# Fitting a nanobody to an XRE family regulator

The site considered here mixes kinds of chemistry. On this XRE family transcriptional regulator from Eubacteriales, acidic and basic side chains sit among nonpolar patches and exposed backbone, mostly on helices and their connecting loops. A binder must displace water from this surface without leaving polar groups stranded. Both the structures and the binding changes described here are computed rather than measured.

Target sequence, possibly one domain of the protein: MRKAKVLEKLIKESGYTVRAFAQKCGIPESTLYTILKNGVGRATMDNILTICRNLGIKVEDLERMAEGEVEESQPSYDELITVYTRSKKNLSQEEKMRLARIILEDDED

Starting nanobody: QVQLQESGGGLVQAGGSLRLSCAASGSSLIFGSMGWYRQAPGKQREFVAISHLGNTAYAGSVKGRFTISRDNAKNTVYLQMNSLEPEDTAVYYCNVYWGLVDYWGQGTQVTVSA

Here is the predicted structure of the unmutated complex.
Amino acid sequence: MRKAKVLEKLIKESGYTVRAFAQKCGIPESTLYTILKNGVGRATMDNILTICRNLGIKVEDLERMAEGEVEESQPSYDELITVYTRSKKNLSQEEKMRLARIILEDDED
Amino acid sequence: QVQLQESGGGLVQAGGSLRLSCAASGSSLIFGSMGWYRQAPGKQREFVAISHLGNTAYAGSVKGRFTISRDNAKNTVYLQMNSLEPEDTAVYYCNVYWGLVDYWGQGTQVTVSA
Repeated sequence: MRKAKVLEKLIKESGYTVRAFAQKCGIPESTLYTILKNGVGRATMDNILTICRNLGIKVEDLERMAEGEVEESQPSYDELITVYTRSKKNLSQEEKMRLARIILEDDED
Repeated sequence: QVQLQESGGGLVQAGGSLRLSCAASGSSLIFGSMGWYRQAPGKQREFVAISHLGNTAYAGSVKGRFTISRDNAKNTVYLQMNSLEPEDTAVYYCNVYWGLVDYWGQGTQVTVSA
């Protein structure tokens, strides 16, 4: 259960809805919802690895975050603008859209 | 494609503090993991701390004494080490996981004398 909570938090903080993230992973939306609701213990290793790859974390780091205290935060507006400005030629179109969603959307919804 | 530059290691007396820095260049790492590992003489490298999108985790042996932080605008990760003990003596390595690749710094020596 704690691993599933960390995954859900990281998906939100990455600028994706659960549906959009399932599409990014190439796994069924229903499969992702089941993992987030019922925990990672019944998920295939392939699905867990795919989710972690798309979040940019290793499975062992997911375990560490699930055991420790995790603080919610997101980058400040100035921080995001600076990153975008420095890196725009090196960002994929997807990464540009992720940054735009984070900048433009209210984090609480 | 990511290059790491570590700084801040050195010699300190027990009870003292050090702050390590690791600057990354070559790519935006806002969506990558940045963290620290250490390797004491004769031991395997062990996890110390990690930060990903503001979410942090620590090894139990350093929790409450060490604090990881990031400055995403500078692509830099920091490790504030307080209440240092001789057992913290090790080479500390910066680690970045981004684009499915682990990148490692050269390591910086931290030595804590009794």

Numbering is sequential along each chain and follows no antibody scheme. Every substitution is made in the nanobody's parent sequence, meaning the best design so far.

## I50E

Predicted binding of the I50E variant shows a large loss relative to the parent sequence. The binder's I50, in CDR2, rests against target D61, and with glutamate there the complex has no reliable placement. The spot may need a compact nonpolar side chain, and setting one carboxylate beside another could add to the cost.

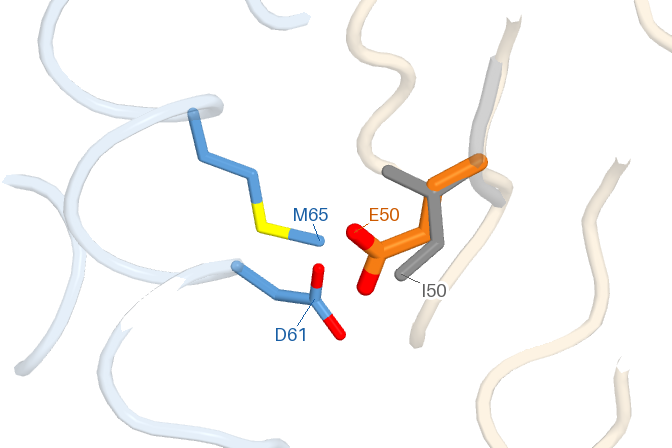
I50E laid onto the parent's pose near target D61 and M65, with the old side chain gray, the new one orange and target residues blue. Dashes in these pictures mark polar contacts in a single prediction; the text follows the consensus of the predictions, so the two can differ.

## Y97D

The Y97D variant's modelled binding falls far short of the parent's. In CDR3, Y97 lies across target G56, I57 and K58. Aspartate could in principle pair with that lysine, but no dependable structure emerges, which suggests that a charge cannot replace the ring's broad surface.

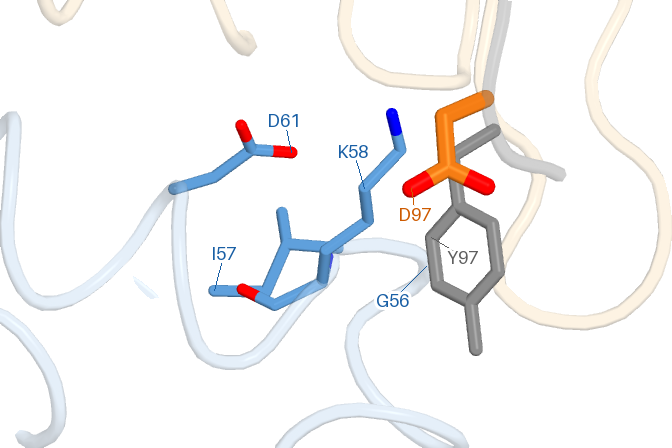
Y97D with target G56, I57, K58 and D61.

## Y97G

Relative to the parent sequence, Y97G is predicted to bind worse. Glycine removes the ring from the target's G56–K58 loop, and the pose again becomes uncertain. Since no charge is introduced this time, the missing tyrosine is the likely problem common to both variants.

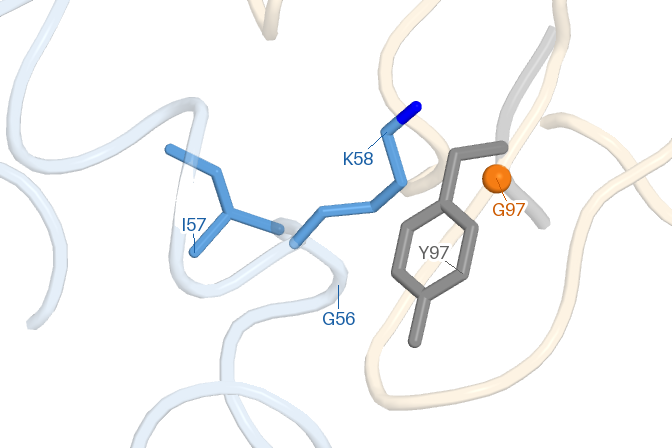
Y97G with target G56, I57 and K58.

## S33K

With S33K, predicted binding gets better. The CDR1 serine makes a hydrogen bond to the backbone of target G56, whereas the longer lysine lies against target D61 and forms a salt bridge with it. The pose shifts, bringing binder I50 against target M65 as well. The charge pair and added packing plausibly outweigh the lost hydrogen bond. S33K joins the parent sequence.

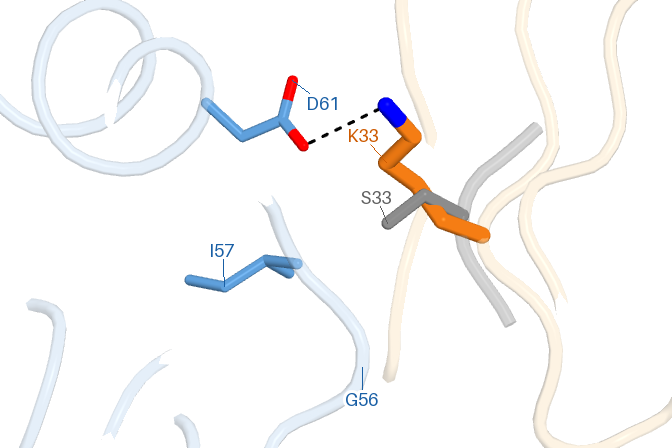
S33K with target G56, I57 and D61.

## D102Q

In short, the prediction for D102Q is much worse. The binder's D102, in CDR3, forms a salt bridge with target K58, and the glutamine variant yields no trustworthy pose. Glutamine can still make hydrogen bonds, so the negative charge is probably what matters, although the extra length may contribute.

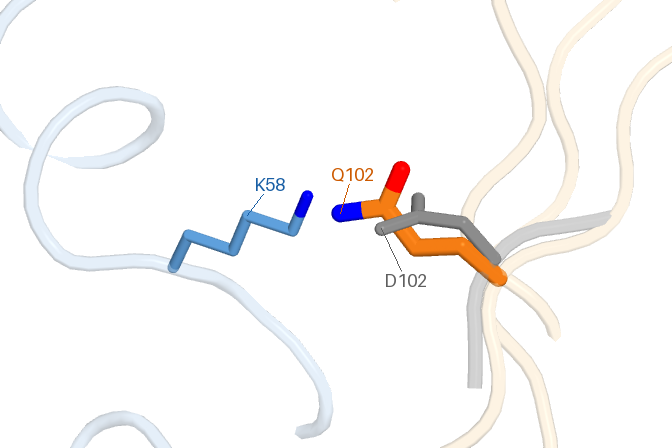
D102Q laid onto the parent's pose beside target K58.

## N55L

For N55L, the computed result is a gain in binding over the parent. In the parent, this CDR2 asparagine touches target L10 and M65, while leucine settles against target K9 and L10. A nonpolar side chain likely suits a neighbouring leucine and the hydrocarbon stem of a lysine.

The pose also moves, so the gain may not be wholly local: the backbone of binder A73 makes a hydrogen bond to target R86, while binder D71 comes near the like-charged target E79. N55L is carried forward.

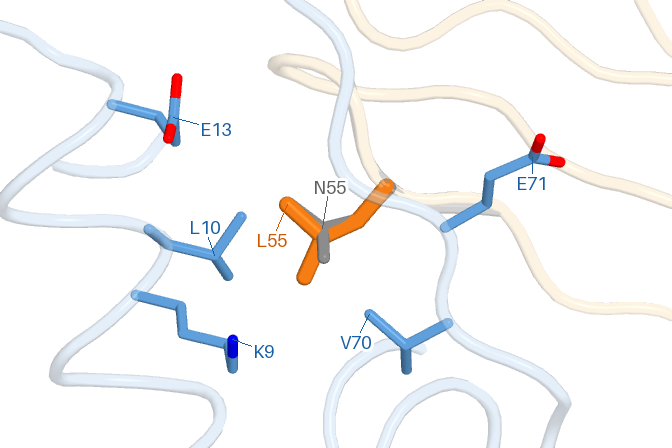
N55L, with the old binder laid onto the new pose, near target K9, L10, E13, V70 and E71.

## H52W

The H52W variant is predicted to underperform the parent by a wide margin. The binder's H52, in CDR2, makes a hydrogen bond to the backbone of target L55 and leans on target I57. Tryptophan leaves the docking unresolved, perhaps because its larger ring cannot fit while preserving that bond.

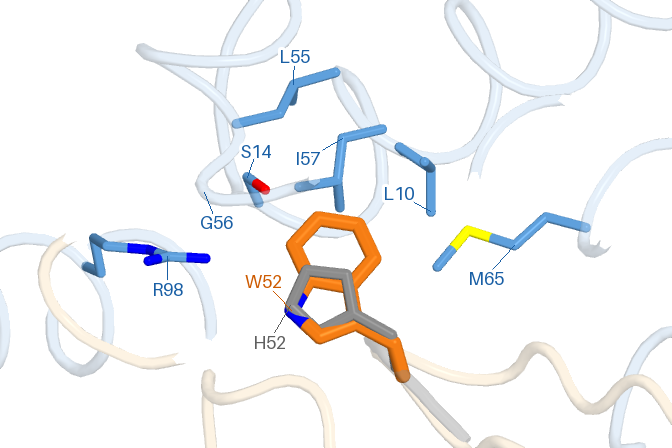
H52W with target L10, S14, L55, G56, I57, M65 and R98.

## F31G

Compared with the parent, F31G is expected to bind about the same. In CDR1, F31 touches target E95, R98, L99 and I102, whereas glycine keeps no lasting contact. The pose shifts, removing both the binder's A73 hydrogen bond and the repulsive approach of its D71 to target E79. The contacts do not readily explain why losing the ring costs so little, a reminder that a well-packed residue need not be essential. The parent keeps F31.

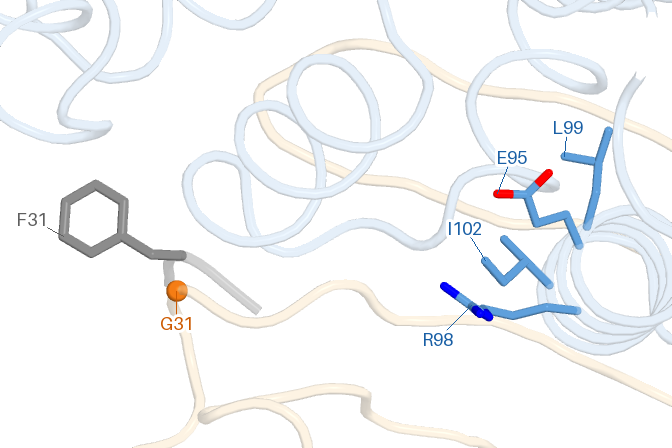
F31G with target E95, R98, L99 and I102.

## L53R

When it comes to L53R, modelled binding gets worse. The CDR2 leucine sits against target L10 and E13. Arginine keeps these contacts and reaches target S14 and R98, placing two positive charges close together. That repulsion may outweigh gains elsewhere, which include a backbone hydrogen bond between binder G54 and target E71.

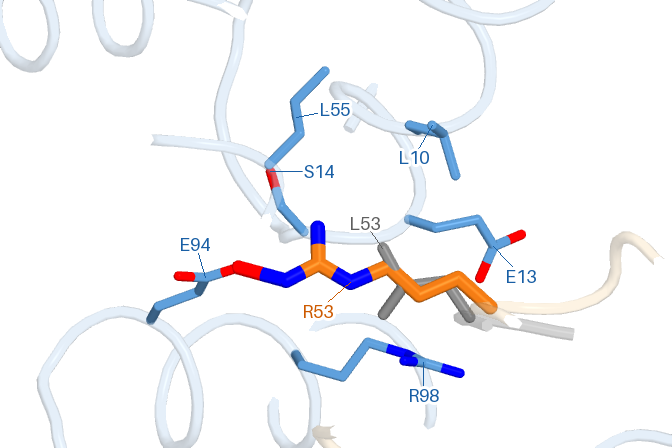
L53R with target L10, E13, S14, L55, E94 and R98.

## I50R

The predicted verdict on I50R is far worse. Binder I50 now contacts target D61 and M65, and arginine gives no credible pose despite the nearby acid. With both charge signs faring badly, the loss of isoleucine's compact nonpolar shape is a likelier explanation than repulsion alone.

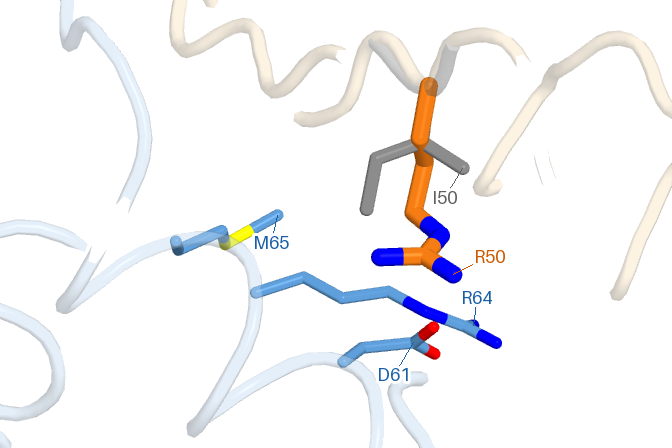
I50R laid onto the parent's pose near target D61, R64 and M65.

## K33L

Computed binding for K33L shows a large loss against the parent. Leucine cannot reproduce the salt bridge from binder K33 to target D61, and no well-defined complex results. It also lacks the hydrogen bonding of the original serine, so this position appears to need a polar group, preferably a positive one.

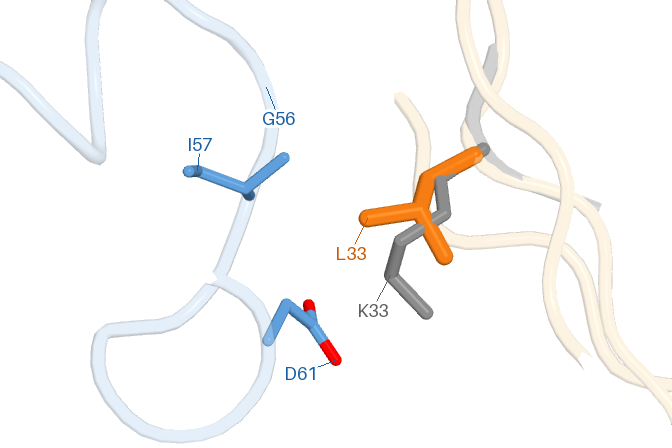
K33L laid onto the parent's pose near target G56, I57 and D61.

## L53Y

The L53Y variant's predicted binding parallels the parent's. Tyrosine retains leucine's contacts with target L10 and E13, adds target S14 and makes a hydrogen bond to target R98, while binder A73 loses its bond to target R86. The position seems to accept bulk, which supports charge as the difficulty with arginine. Leucine stays.

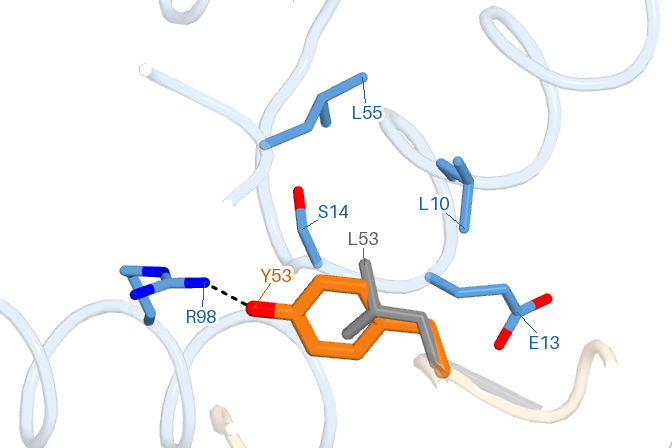
L53Y with target L10, E13, S14, L55 and R98.

## A57G

Relative to the parent, A57G is predicted to bind better. The CDR2 alanine presses against target R64 and M65, whereas glycine only grazes target R64 and G68. Elsewhere, binder S28, F31 and I50 gain contact with target L91, S14 and R64 respectively, although the binder's A73 hydrogen bond is lost. Removing the methyl group may let the nanobody seat more closely, or give the loop useful backbone freedom. A57G enters the parent sequence.

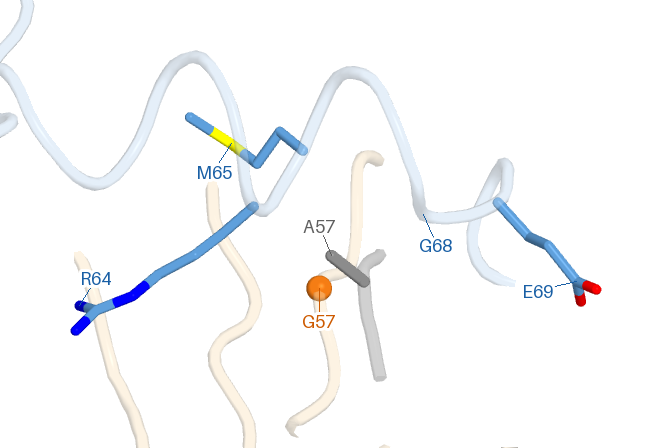
A57G with target R64, M65, G68 and E69.

## I50K

With I50K, expected binding drops sharply. Binder I50 is now nestled among target D61, R64 and M65, and the lysine variant cannot be placed with any certainty. Lysine pairs with target D61 from binder position 33, but here it probably puts a charge where snug nonpolar packing is needed.

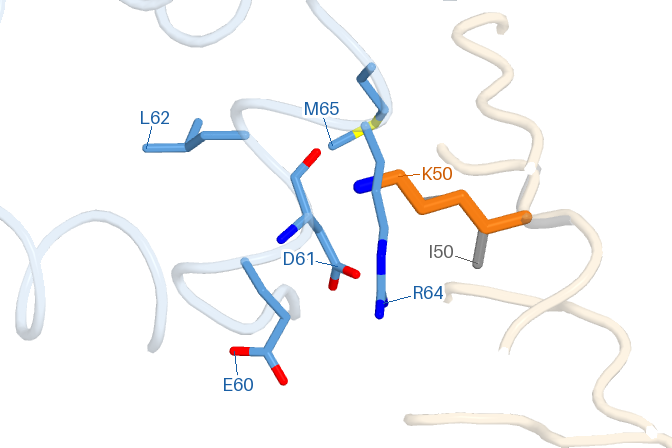
I50K laid onto the parent's pose near target E60, D61, L62, R64 and M65.

## G57N

In a word, the prediction for G57N is worse. Where glycine hardly meets the target, asparagine makes hydrogen bonds to the backbone of target R64, M65 and E67. However, the pose shifts, and binder S28 loses target L91 while binder F31 loses target S14 and E95. As with alanine, a side chain here seems to buy local contact at the expense of the overall fit.

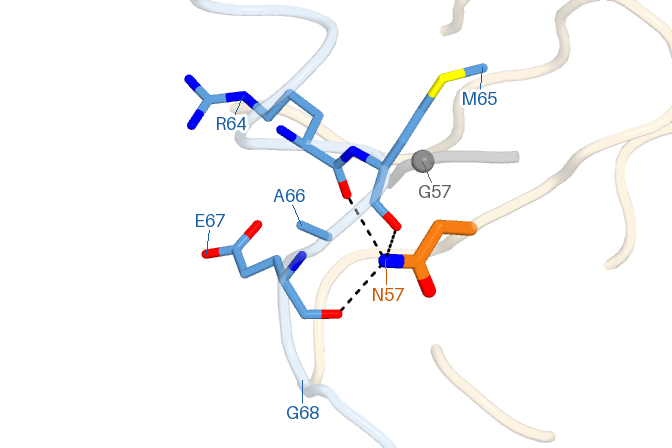
G57N with target R64, M65, A66, E67 and G68.

## S28A

For S28A, the modelled result is parity with the parent. The CDR1 serine touches target L91, while alanine has no persistent partner. Other contacts trade off: binder W98 gains target E95, for example, and binder F31 loses target S14 and I102. The serine's contact appears dispensable, but with no gain the parent is unchanged.

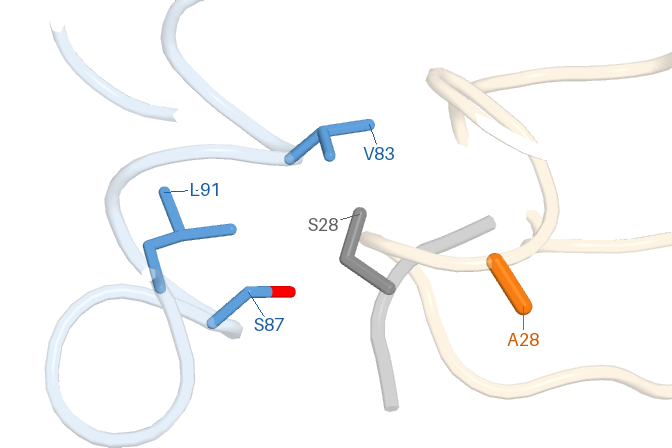
S28A with target V83, S87 and L91.

## Y58R

The Y58R variant's computed binding roughly matches the parent's. The CDR2 tyrosine only brushes target R64. Arginine forms a salt bridge with target E69, but framework K63 of the binder loses its hydrogen bond to the backbone of target E67. These changes may cancel, and salt bridges exposed to water often add little. Tyrosine is retained.

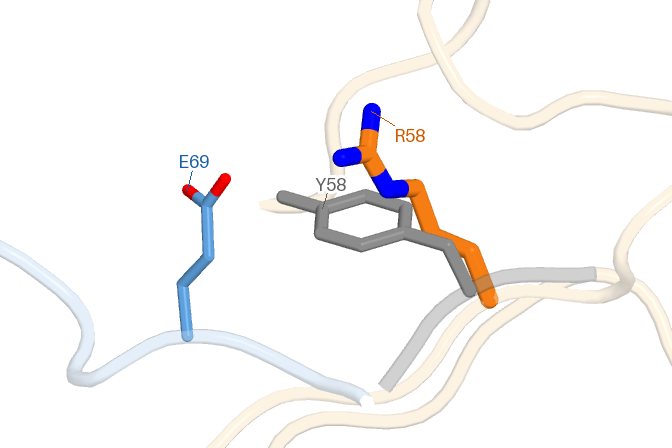
Y58R with target E69.

## I50F

Against the parent, I50F is predicted to bind far worse. Phenylalanine touches target D61, R64 and M65 just as isoleucine does, yet binder S28 loses target L91 and binder F31 loses target S14 and E95. Nonpolar character is apparently not enough, and the bulkier ring may disturb how the nanobody sits.

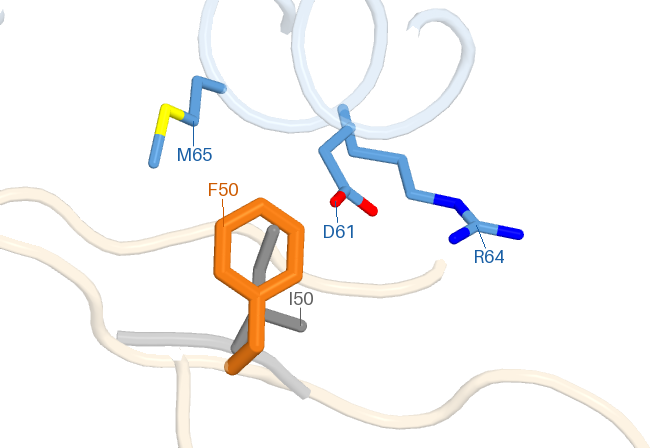
I50F with target D61, R64 and M65.

## The resulting design

The best design is S33K/N55L/A57G. Its predicted binding is far better than the starting nanobody's, with moderate confidence in the modelled interface.

Final sequence: QVQLQESGGGLVQAGGSLRLSCAASGSSLIFGKMGWYRQAPGKQREFVAISHLGLTGYAGSVKGRFTISRDNAKNTVYLQMNSLEPEDTAVYYCNVYWGLVDYWGQGTQVTVSA

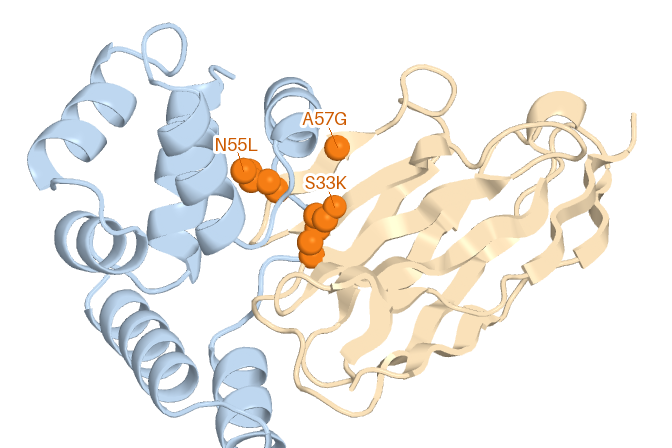
The final complex, with the target pale blue, the binder pale orange and side chains that differ from the start shown as orange spheres.

## What this target wants from a binder

The predictions favor a binder anchored along the target's stretch from L55 to M65. The binder's K33 supplies a positive charge for target D61, and its D102 a negative one for target K58. Binder Y97 lays an aromatic ring over the target's G56–K58 loop, and the modest ring of binder H52 makes a hydrogen bond to the backbone of target L55. Binder position 50 does best with compact, nonpolar isoleucine among target D61, R64 and M65.

Around this core, the predictions favor leucine at binder position 55, which in the final model meets target V6, K9, L10, M65 and V70, and glycine at binder position 57. Binder positions 28, 31 and 58 tolerate the substitutions tried, and position 53 accepts leucine or tyrosine.

On the binder, the predictions argue against charge or a bulky ring at 50, tryptophan at 52, a positive charge at 53 near target R98, a side chain at 57, and removing the ring at 97 or the charges at 33 and 102. Extra contacts are worth pursuing only when the rest of the interface can keep its fit.